The target is a DUF4649 domain-containing protein from Lactobacillales.

Target sequence: MLEIHYSIGDSNEQVKTYEKASDFVAAQYKEVPDLQDNYRVIKALIDGKEVQLEESSIGGLFTYLNTK

Starting nanobody, numbered sequentially along its chain: QVQLVESGGGLVQAGGSLRLSCAASGFTFSLSGMAWYRQAPGKQRELVAAIMANGMTWYADFVKGRFTISRGNAKNTVYLQMNSLSVEDTAVYYCATIRFDSGGRRYRYWGQGTQVTVSS

The predicted pose of the binder on its target:
Amino acid sequence: MLEIHYSIGDSNEQVKTYEKASDFVAAQYKEVPDLQDNYRVIKALIDGKEVQLEESSIGGLFTYLNTK
Amino acid sequence: QVQLVESGGGLVQAGGSLRLSCAASGFTFSLSGMAWYRQAPGKQRELVAAIMANGMTWYADFVKGRFTISRGNAKNTVYLQMNSLSVEDTAVYYCATIRFDSGGRRYRYWGQGTQVTVSS
């Protein structure tokens, strides 16, 4: 399970979950992605383990998951 | 720069099979995710399957186990094996990738597409 804690600008933390990391990757391939690339990622967890992102944004998470 | 060239489409009878190929160049293929889309006449382009650089895959619900996406990193090629085809699978099939520039801007790259026509 992928769990994404994100914010839009300085807004309150929001949480989005996906059954698998590939579900998030597919959602970002859509014409209108689920989450905008510039949303800030506060933390992301795969099966409860936090991933270490080079870029803490939805675009950065997408790149991480597609390359790792 | 980025080039994606699809091939392997054609006319096939319902129940038949086709294997699509997409030759990629102009980027580090082995570190990039790839996807297949399709667009039928009068419909919006829709995601069919995706494969991450690590080989993990995703399929749309309408695929129902009939298609398999794979990649040959040595050949910079992504494949779509399509089995048990029906007339509803008739579409132009596109391979695609998403890249980001140094400023974080998203770019989606498409091939020209390959026509798949399924006759009853």
């Amino acid at each position: 399970m992928l769990e994404i804690h994100y914010s839009i600008g300085d807004s309150n933390e929001q949480v989005k979950t996906y059954e698998k990391a590939s579900d998030f990757v597919a959602a970002q391939y859509k014409e209108v992605p689920d989450l905008q690339d510039n949303y800030r990622v506060i933390k992301a967890l795969i099966d409860g383990k936090e991933v270490q992102l080079e870029e803490s944004s939805i675009g950065g998470l997408f790149t991480y998951l597609n390359t790792k | 720069q980025v080039q994606l060239v699809e091939s392997g489409g054609g006319l096939v009878q319902a129940g038949g099979s086709l294997r699509l190929s997409c030759a990629a160049s102009g980027f580090t293929f082995s570190l990039s995710g790839m996807a297949w889309y399709r667009q039928a006449p009068g419909k919006q382009r829709e995601l069919v399957a995706a494969i991450m650089a690590n080989g993990m895959t995703w399929y749309a619900d309408f695929v129902k186990g009939r298609f398999t996406i794979s990649r040959g990193n040595a050949k910079n090629t992504v494949y779509l094996q399509m089995n048990s085809l029906s007339v509803e699978d008739t579409a132009v099939y596109y391979c695609a990738t998403i890249r980001f520039d140094s400023g974080g801007r998203r770019y989606r790259y498409w091939g020209q597409g390959t026509q798949v026509t399924v006759s009853s």

All structures and outcomes here are computed predictions, and none has been measured in a lab.

What does A53T, in the binder's CDR2, do to the starting design?

Predicted affinity is lower. Ala53 makes a backbone-to-backbone hydrogen bond with target Asn66 and rests against Thr67. Threonine keeps that bond, adds hydrogen bonds to the backbone of both residues, and shifts its packing to Asn66. The branched side chain may fit less comfortably despite the added bonds, and Ala53 stays.

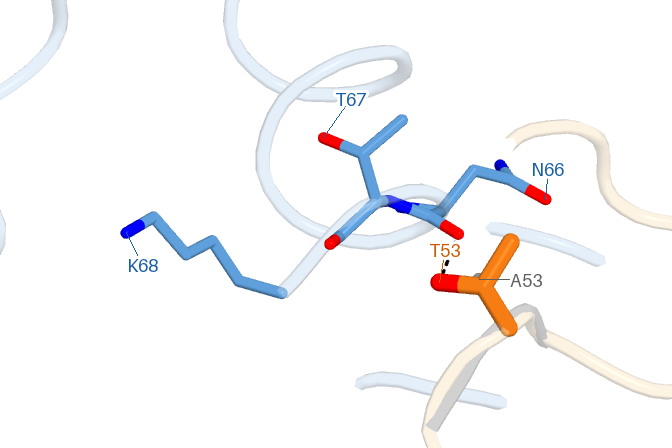
A53T is shown with the old side chain in gray, the new one in orange, and target Asn66, Thr67 and Lys68 in blue. Only one of the repeated predictions is pictured each time, with dashes for its possible hydrogen bonds; the description keeps to bonds found in a majority of the models.

How does the design respond to L31D in CDR1?

Computed binding goes up, and this candidate becomes the baseline. Leu31 only grazes target Asn66 and Thr67, and aspartate grazes Thr67 alone. Elsewhere, binder Met52 gains packing against target Asn66, while binder Ala50 loses it against target Tyr29. These small shifts do not clearly explain the gain.

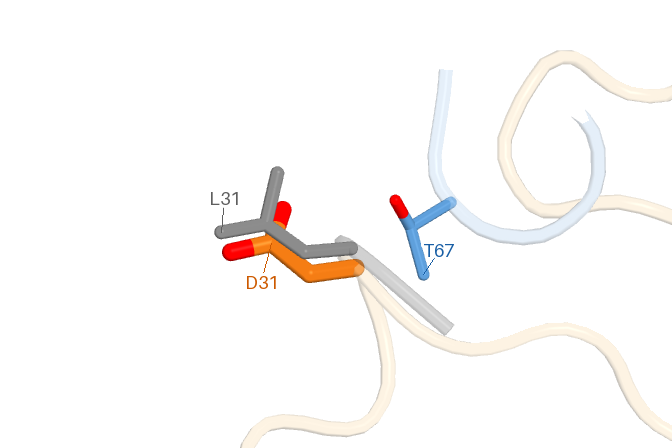
L31D is shown with target Thr67.

What happens when G104L puts a leucine in CDR3?

Computed binding goes down. Gly104 has no lasting contact with the target, whereas leucine lies against target Glu55. A hydrophobic group may be a poor partner for that acidic residue, or the loop may need glycine's flexibility. The baseline keeps Gly104.

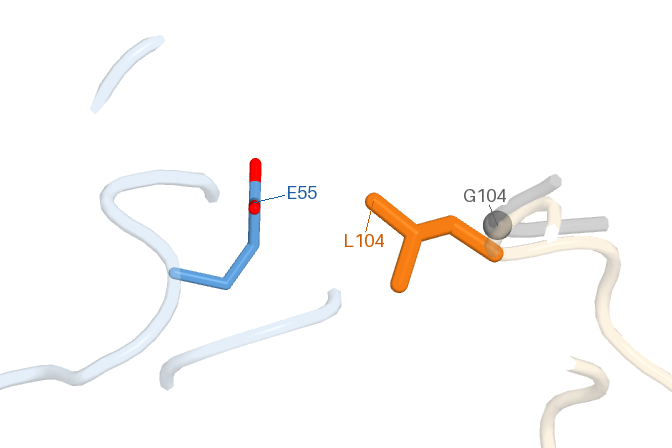
G104L is shown with target Glu55.

Where does N54S, in CDR2, leave predicted affinity?

It is higher, and Ser54 is carried forward. Asn54 presses against target Lys68 and hydrogen-bonds to its backbone, while the shorter serine hardly reaches it. The candidate improves while giving up interactions, so the contacts alone do not account for the result.

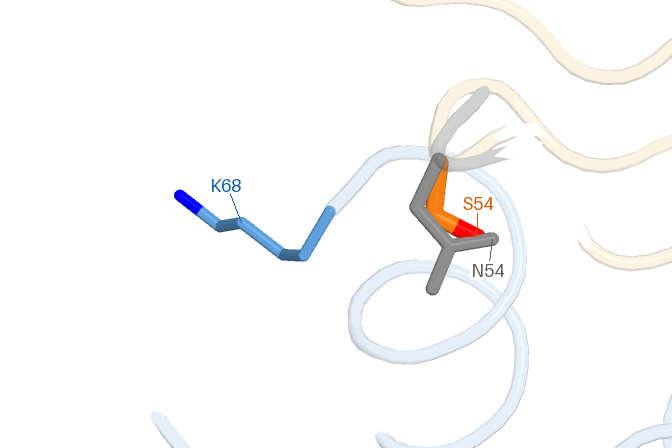
N54S is shown with target Lys68.

What is the effect of S32Y in CDR1?

This mutation raises predicted affinity and joins the baseline. Ser32 just brushes target Asn66, but tyrosine packs against Thr67. Backbone-to-backbone hydrogen bonds also appear between binder Asp31 and target Lys68, and between binder Gly33 and target Asn66. Framework Trp110 gains contact with target Glu31. The ring plausibly helps settle CDR1 along the target's C-terminal stretch.

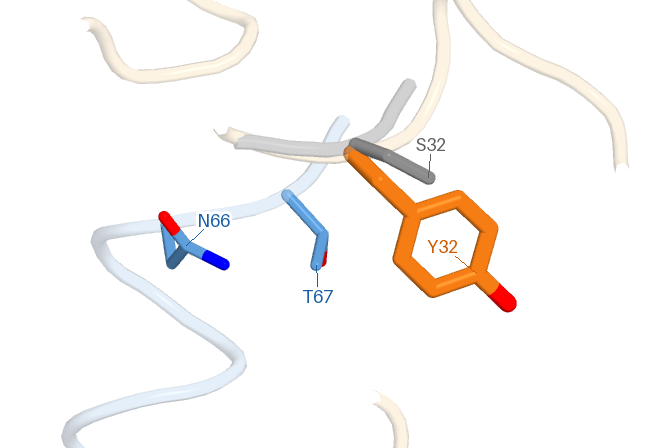
S32Y is shown with target Asn66 and Thr67.

How does A53F, an aromatic substitution in CDR2, compare with the baseline?

Its predicted affinity is lower. Ala53 now sits against target Thr67 and Lys68, and phenylalanine extends that contact to Leu65 and Asn66 while keeping the backbone bond to Asn66. Binder Asp31 and Ala50 gain packing on target Lys68 and Tyr29 respectively, but binder Trp110 loses target Glu31. Both threonine and phenylalanine fall short here, which suggests that a small residue suits this close backbone pairing. Alanine stays.

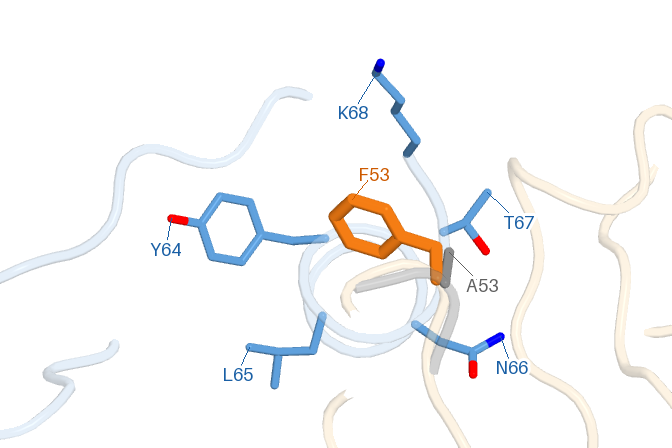
A53F is shown with the target stretch from Tyr64 to Lys68.

What does T57V in CDR2 do to computed binding?

It is about the same. Valine replaces threonine's hydroxyl with a methyl group, and either residue only skims target Ser22. The position seems too peripheral for this swap to matter, and Thr57 is retained.

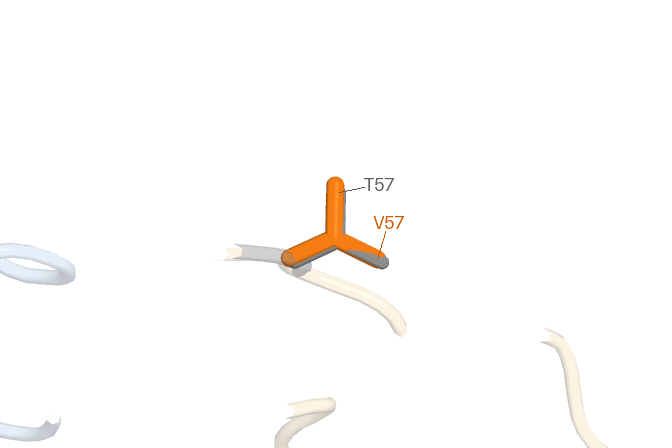
T57V is shown with no target residue near enough to draw.

What follows from exchanging one CDR2 aromatic for another with W58Y?

Computed binding drops. Trp58 covers target Ser22, Asp23 and Ala26 and hydrogen-bonds to Asp23. Tyrosine keeps only the packing on Ala26. The larger indole probably spans this helical surface better while placing a hydrogen-bond donor by Asp23, and it stays in the baseline.

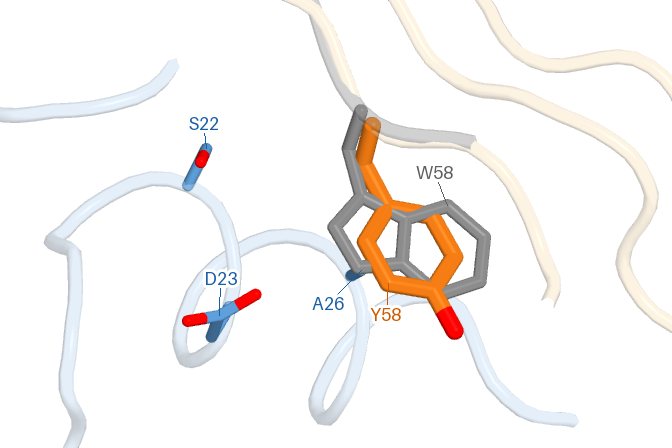
W58Y is shown with target Ser22, Asp23 and Ala26.

What if D31L returns this CDR1 position to its starting residue?

Predicted affinity is essentially unchanged. In the current baseline, Asp31 has both a backbone hydrogen bond and a salt bridge with target Lys68. Leucine keeps only the backbone bond, so the salt bridge appears to add little. Aspartate's earlier advantage is not seen with Tyr32 and Ser54 present, a sign that a mutation's value can depend on its neighbors. Asp31 remains.

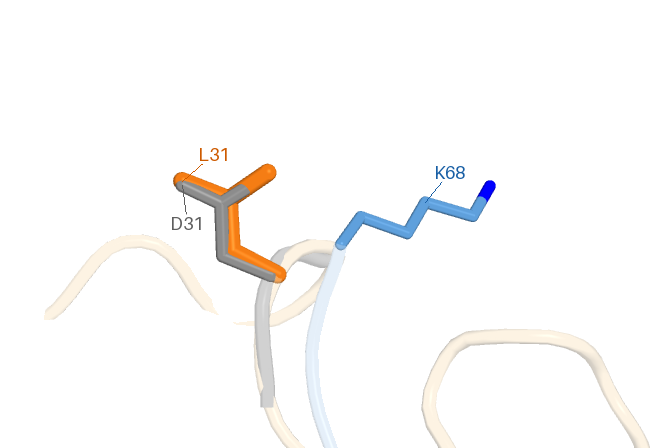
D31L is shown with target Lys68.

How does the candidate with R106K in CDR3 fare?

Computed binding holds roughly level. Arg106 forms a salt bridge with target Asp37 and a hydrogen bond to the backbone of Gln28. Lysine preserves the salt bridge alone, suggesting that the bond to Gln28 is dispensable. The baseline keeps arginine.

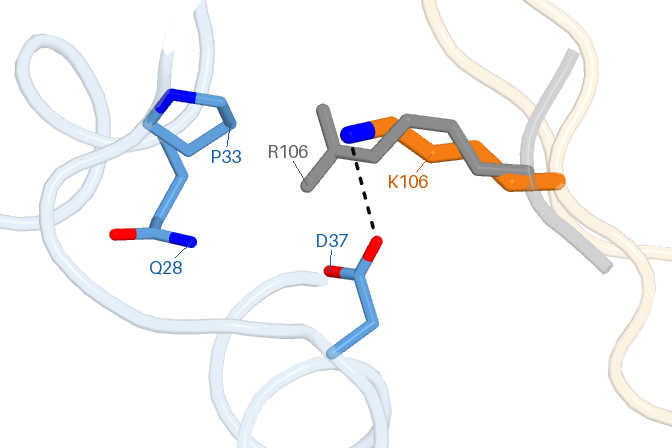
R106K is shown with target Gln28, Pro33 and Asp37.

And what of G103S, also in CDR3?

There is little change in predicted affinity. Neither glycine nor serine makes a persistent contact with the target, and the loop seems to tolerate a small side chain here. Gly103 stays.

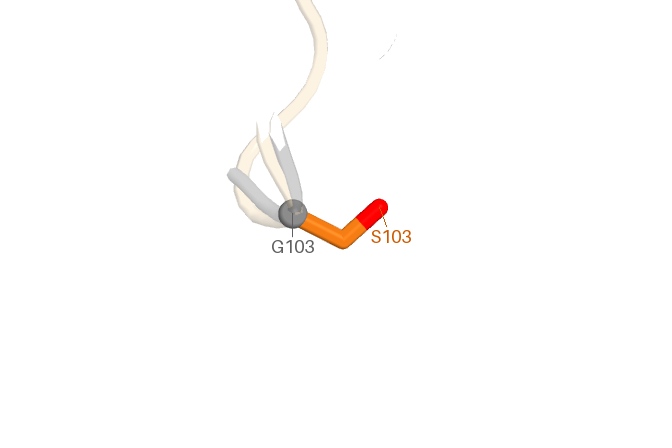
G103S is shown with no target residue within drawing range.

What does G33R in CDR1 do?

Computed binding falls steeply, and the mutation is discarded. Gly33 uses its backbone to hydrogen-bond with target Tyr29 and with the backbone of Asn66. With arginine, the binder cannot be placed reliably on the target, so its new contacts are unknown. A likely reason is that such a close approach leaves no room for a long side chain.

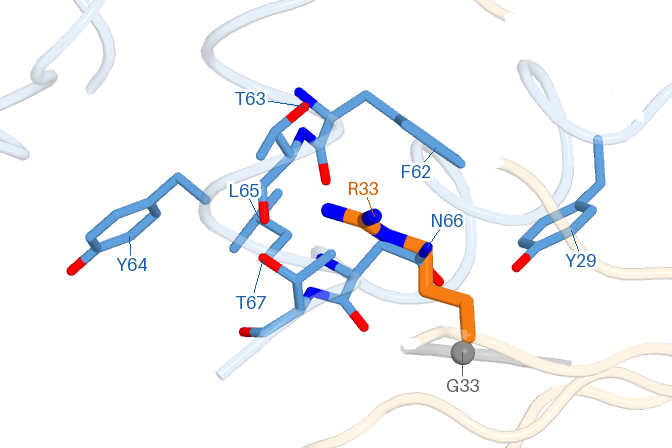
G33R is laid onto the baseline's pose, with target Tyr29 and Phe62 through Thr67.

How does I98W in CDR3 affect the design?

Predicted affinity is far lower. Ile98 nestles against the rings of target Tyr29 and Phe62, whereas the tryptophan candidate yields no trustworthy arrangement of the complex. Both residues are hydrophobic, so size or shape is the probable difficulty. Ile98 is kept.

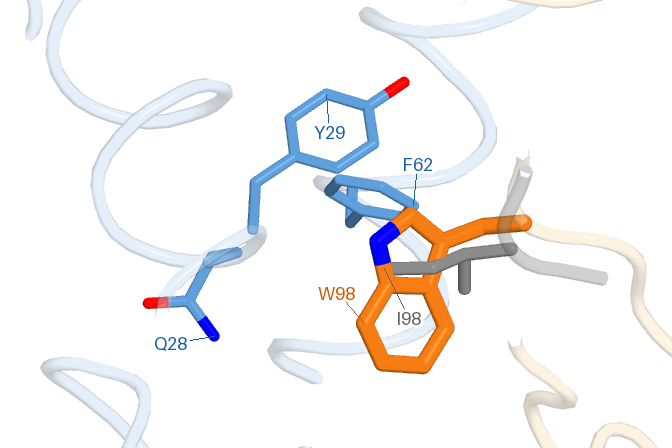
I98W is shown with target Gln28, Tyr29 and Phe62.

What comes of placing lysine in CDR1 with G33K?

Computed binding goes down sharply. Glycine's backbone bonds to target Tyr29 and Asn66 give way to a complex too uncertain to interpret. Lysine, like arginine, is long and positively charged, so crowding fits both results, although charge could contribute. Gly33 stays.

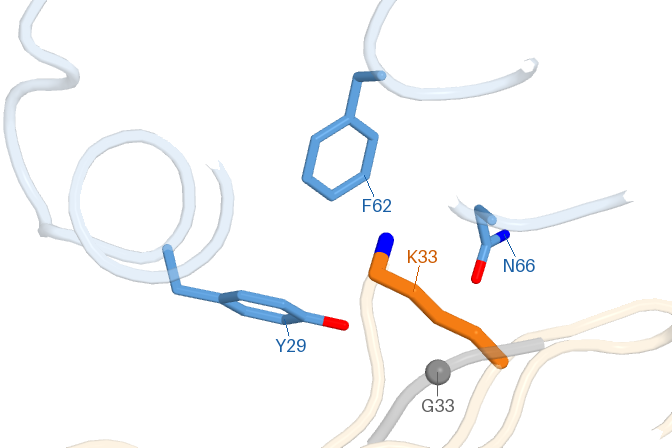
G33K is shown with target Tyr29, Phe62 and Asn66.

What happens when W58N puts an amide in CDR2?

The candidate has much lower predicted affinity and is set aside. Like tryptophan, asparagine touches target Ser22 and Ala26 and hydrogen-bonds to Asp23, but it no longer packs against Asp23. Binder Ala50 picks up contact with target Ala26. Tyrosine loses the hydrogen bond yet suffers less, so broad aromatic surface seems to matter more here than that bond.

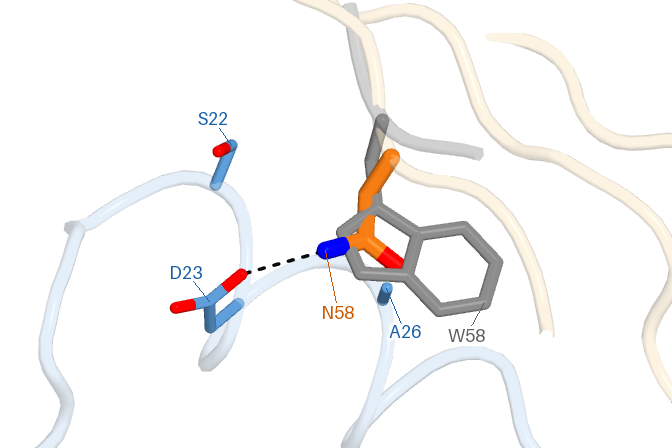
W58N is shown with target Ser22, Asp23 and Ala26.

How does M52D in CDR2 compare with the baseline?

It brings a large fall in computed binding. Met52 fits among target Ser22, Val25, Leu65 and Asn66, while aspartate loses Val25 and scarcely meets the others. Binder Met56 and Trp58 also lose their packing on target Ser22, and Trp58 loses its bond to Asp23. An added hydrogen bond from the binder's Gly33 backbone to target Asn66 does not compensate. A short, charged side chain probably cannot fill this partly hydrophobic patch, and Met52 stays.

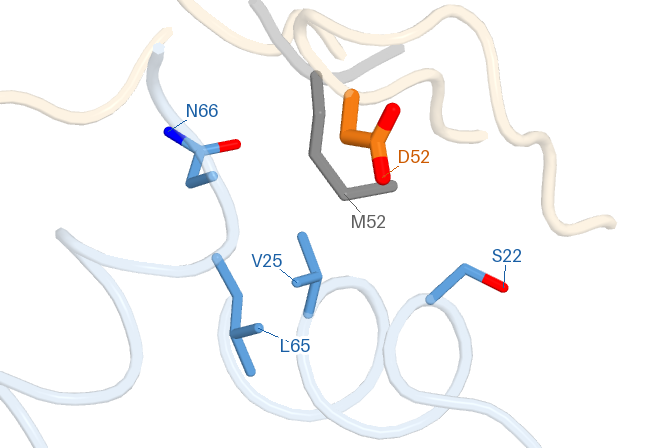
M52D is shown with target Ser22, Val25, Leu65 and Asn66.

What is the result of D31S in CDR1?

Predicted affinity stays about where it is, and the baseline keeps Asp31. Serine retains the backbone hydrogen bond with target Lys68 and gives up the salt bridge. Aspartate, leucine and serine all perform similarly in this setting, suggesting that the side chain's identity matters little.

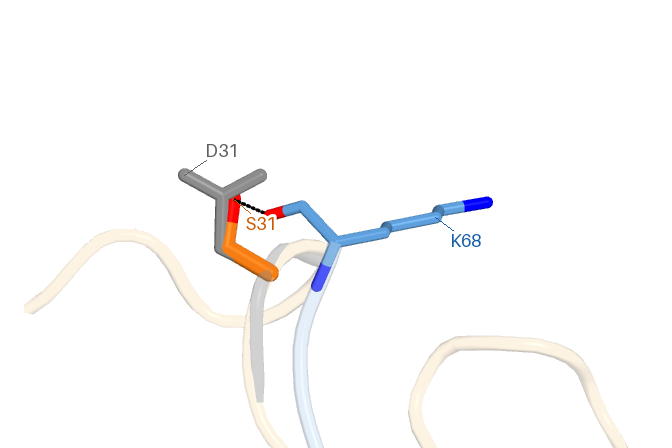
D31S is shown with target Lys68.

The best design overall carries L31D/S32Y/N54S, and its predicted affinity is far higher than that of the starting nanobody, with a confidently modelled interface.

Final sequence: QVQLVESGGGLVQAGGSLRLSCAASGFTFSDYGMAWYRQAPGKQRELVAAIMASGMTWYADFVKGRFTISRGNAKNTVYLQMNSLSVEDTAVYYCATIRFDSGGRRYRYWGQGTQVTVSS

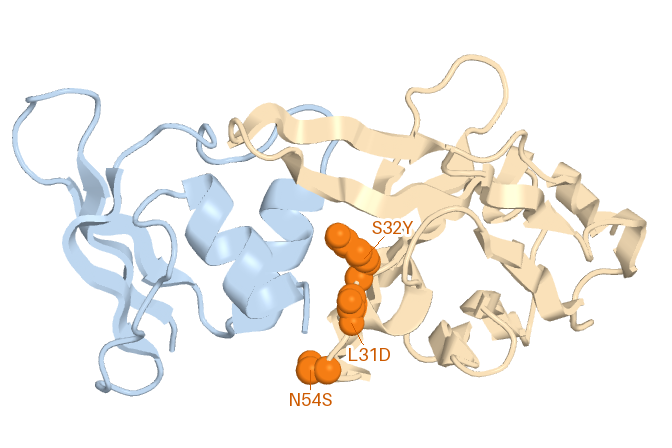
The final complex is shown with the target in pale blue, the binder in pale orange, and the side chains of L31D/S32Y/N54S as orange spheres.

The predictions favor a binder that covers the target's helical surface around Tyr29 and Phe62 and pairs its backbone with target Asn66 and Lys68. On the binder, that calls for glycine at 33, a small residue such as alanine at 53, a flexible hydrophobic methionine at 52, a broad aromatic tryptophan at 58 and a moderately sized aliphatic isoleucine at 98. Tyrosine at 32, lying against target Thr67, and serine at 54 are each favored over the starting residue.

Binder Ala35, Tyr37 and Leu47 also surround target Tyr29, Phe100 meets target Asp37, Gly59 and Phe62, and Arg108 bonds to the target backbone at Tyr29 and Lys30, though no mutation tests these positions. Either arginine or lysine at binder position 106 pairs with target Asp37, and positions 31, 57 and 103 tolerate the substitutions tried in the final design.

The predictions argue against long, basic side chains at binder position 33, extra bulk at 53 or 98, aspartate at 52, smaller residues at 58 and leucine at 104. Added contacts do not reliably raise computed binding to this target, and the fit of each side chain appears to count for more.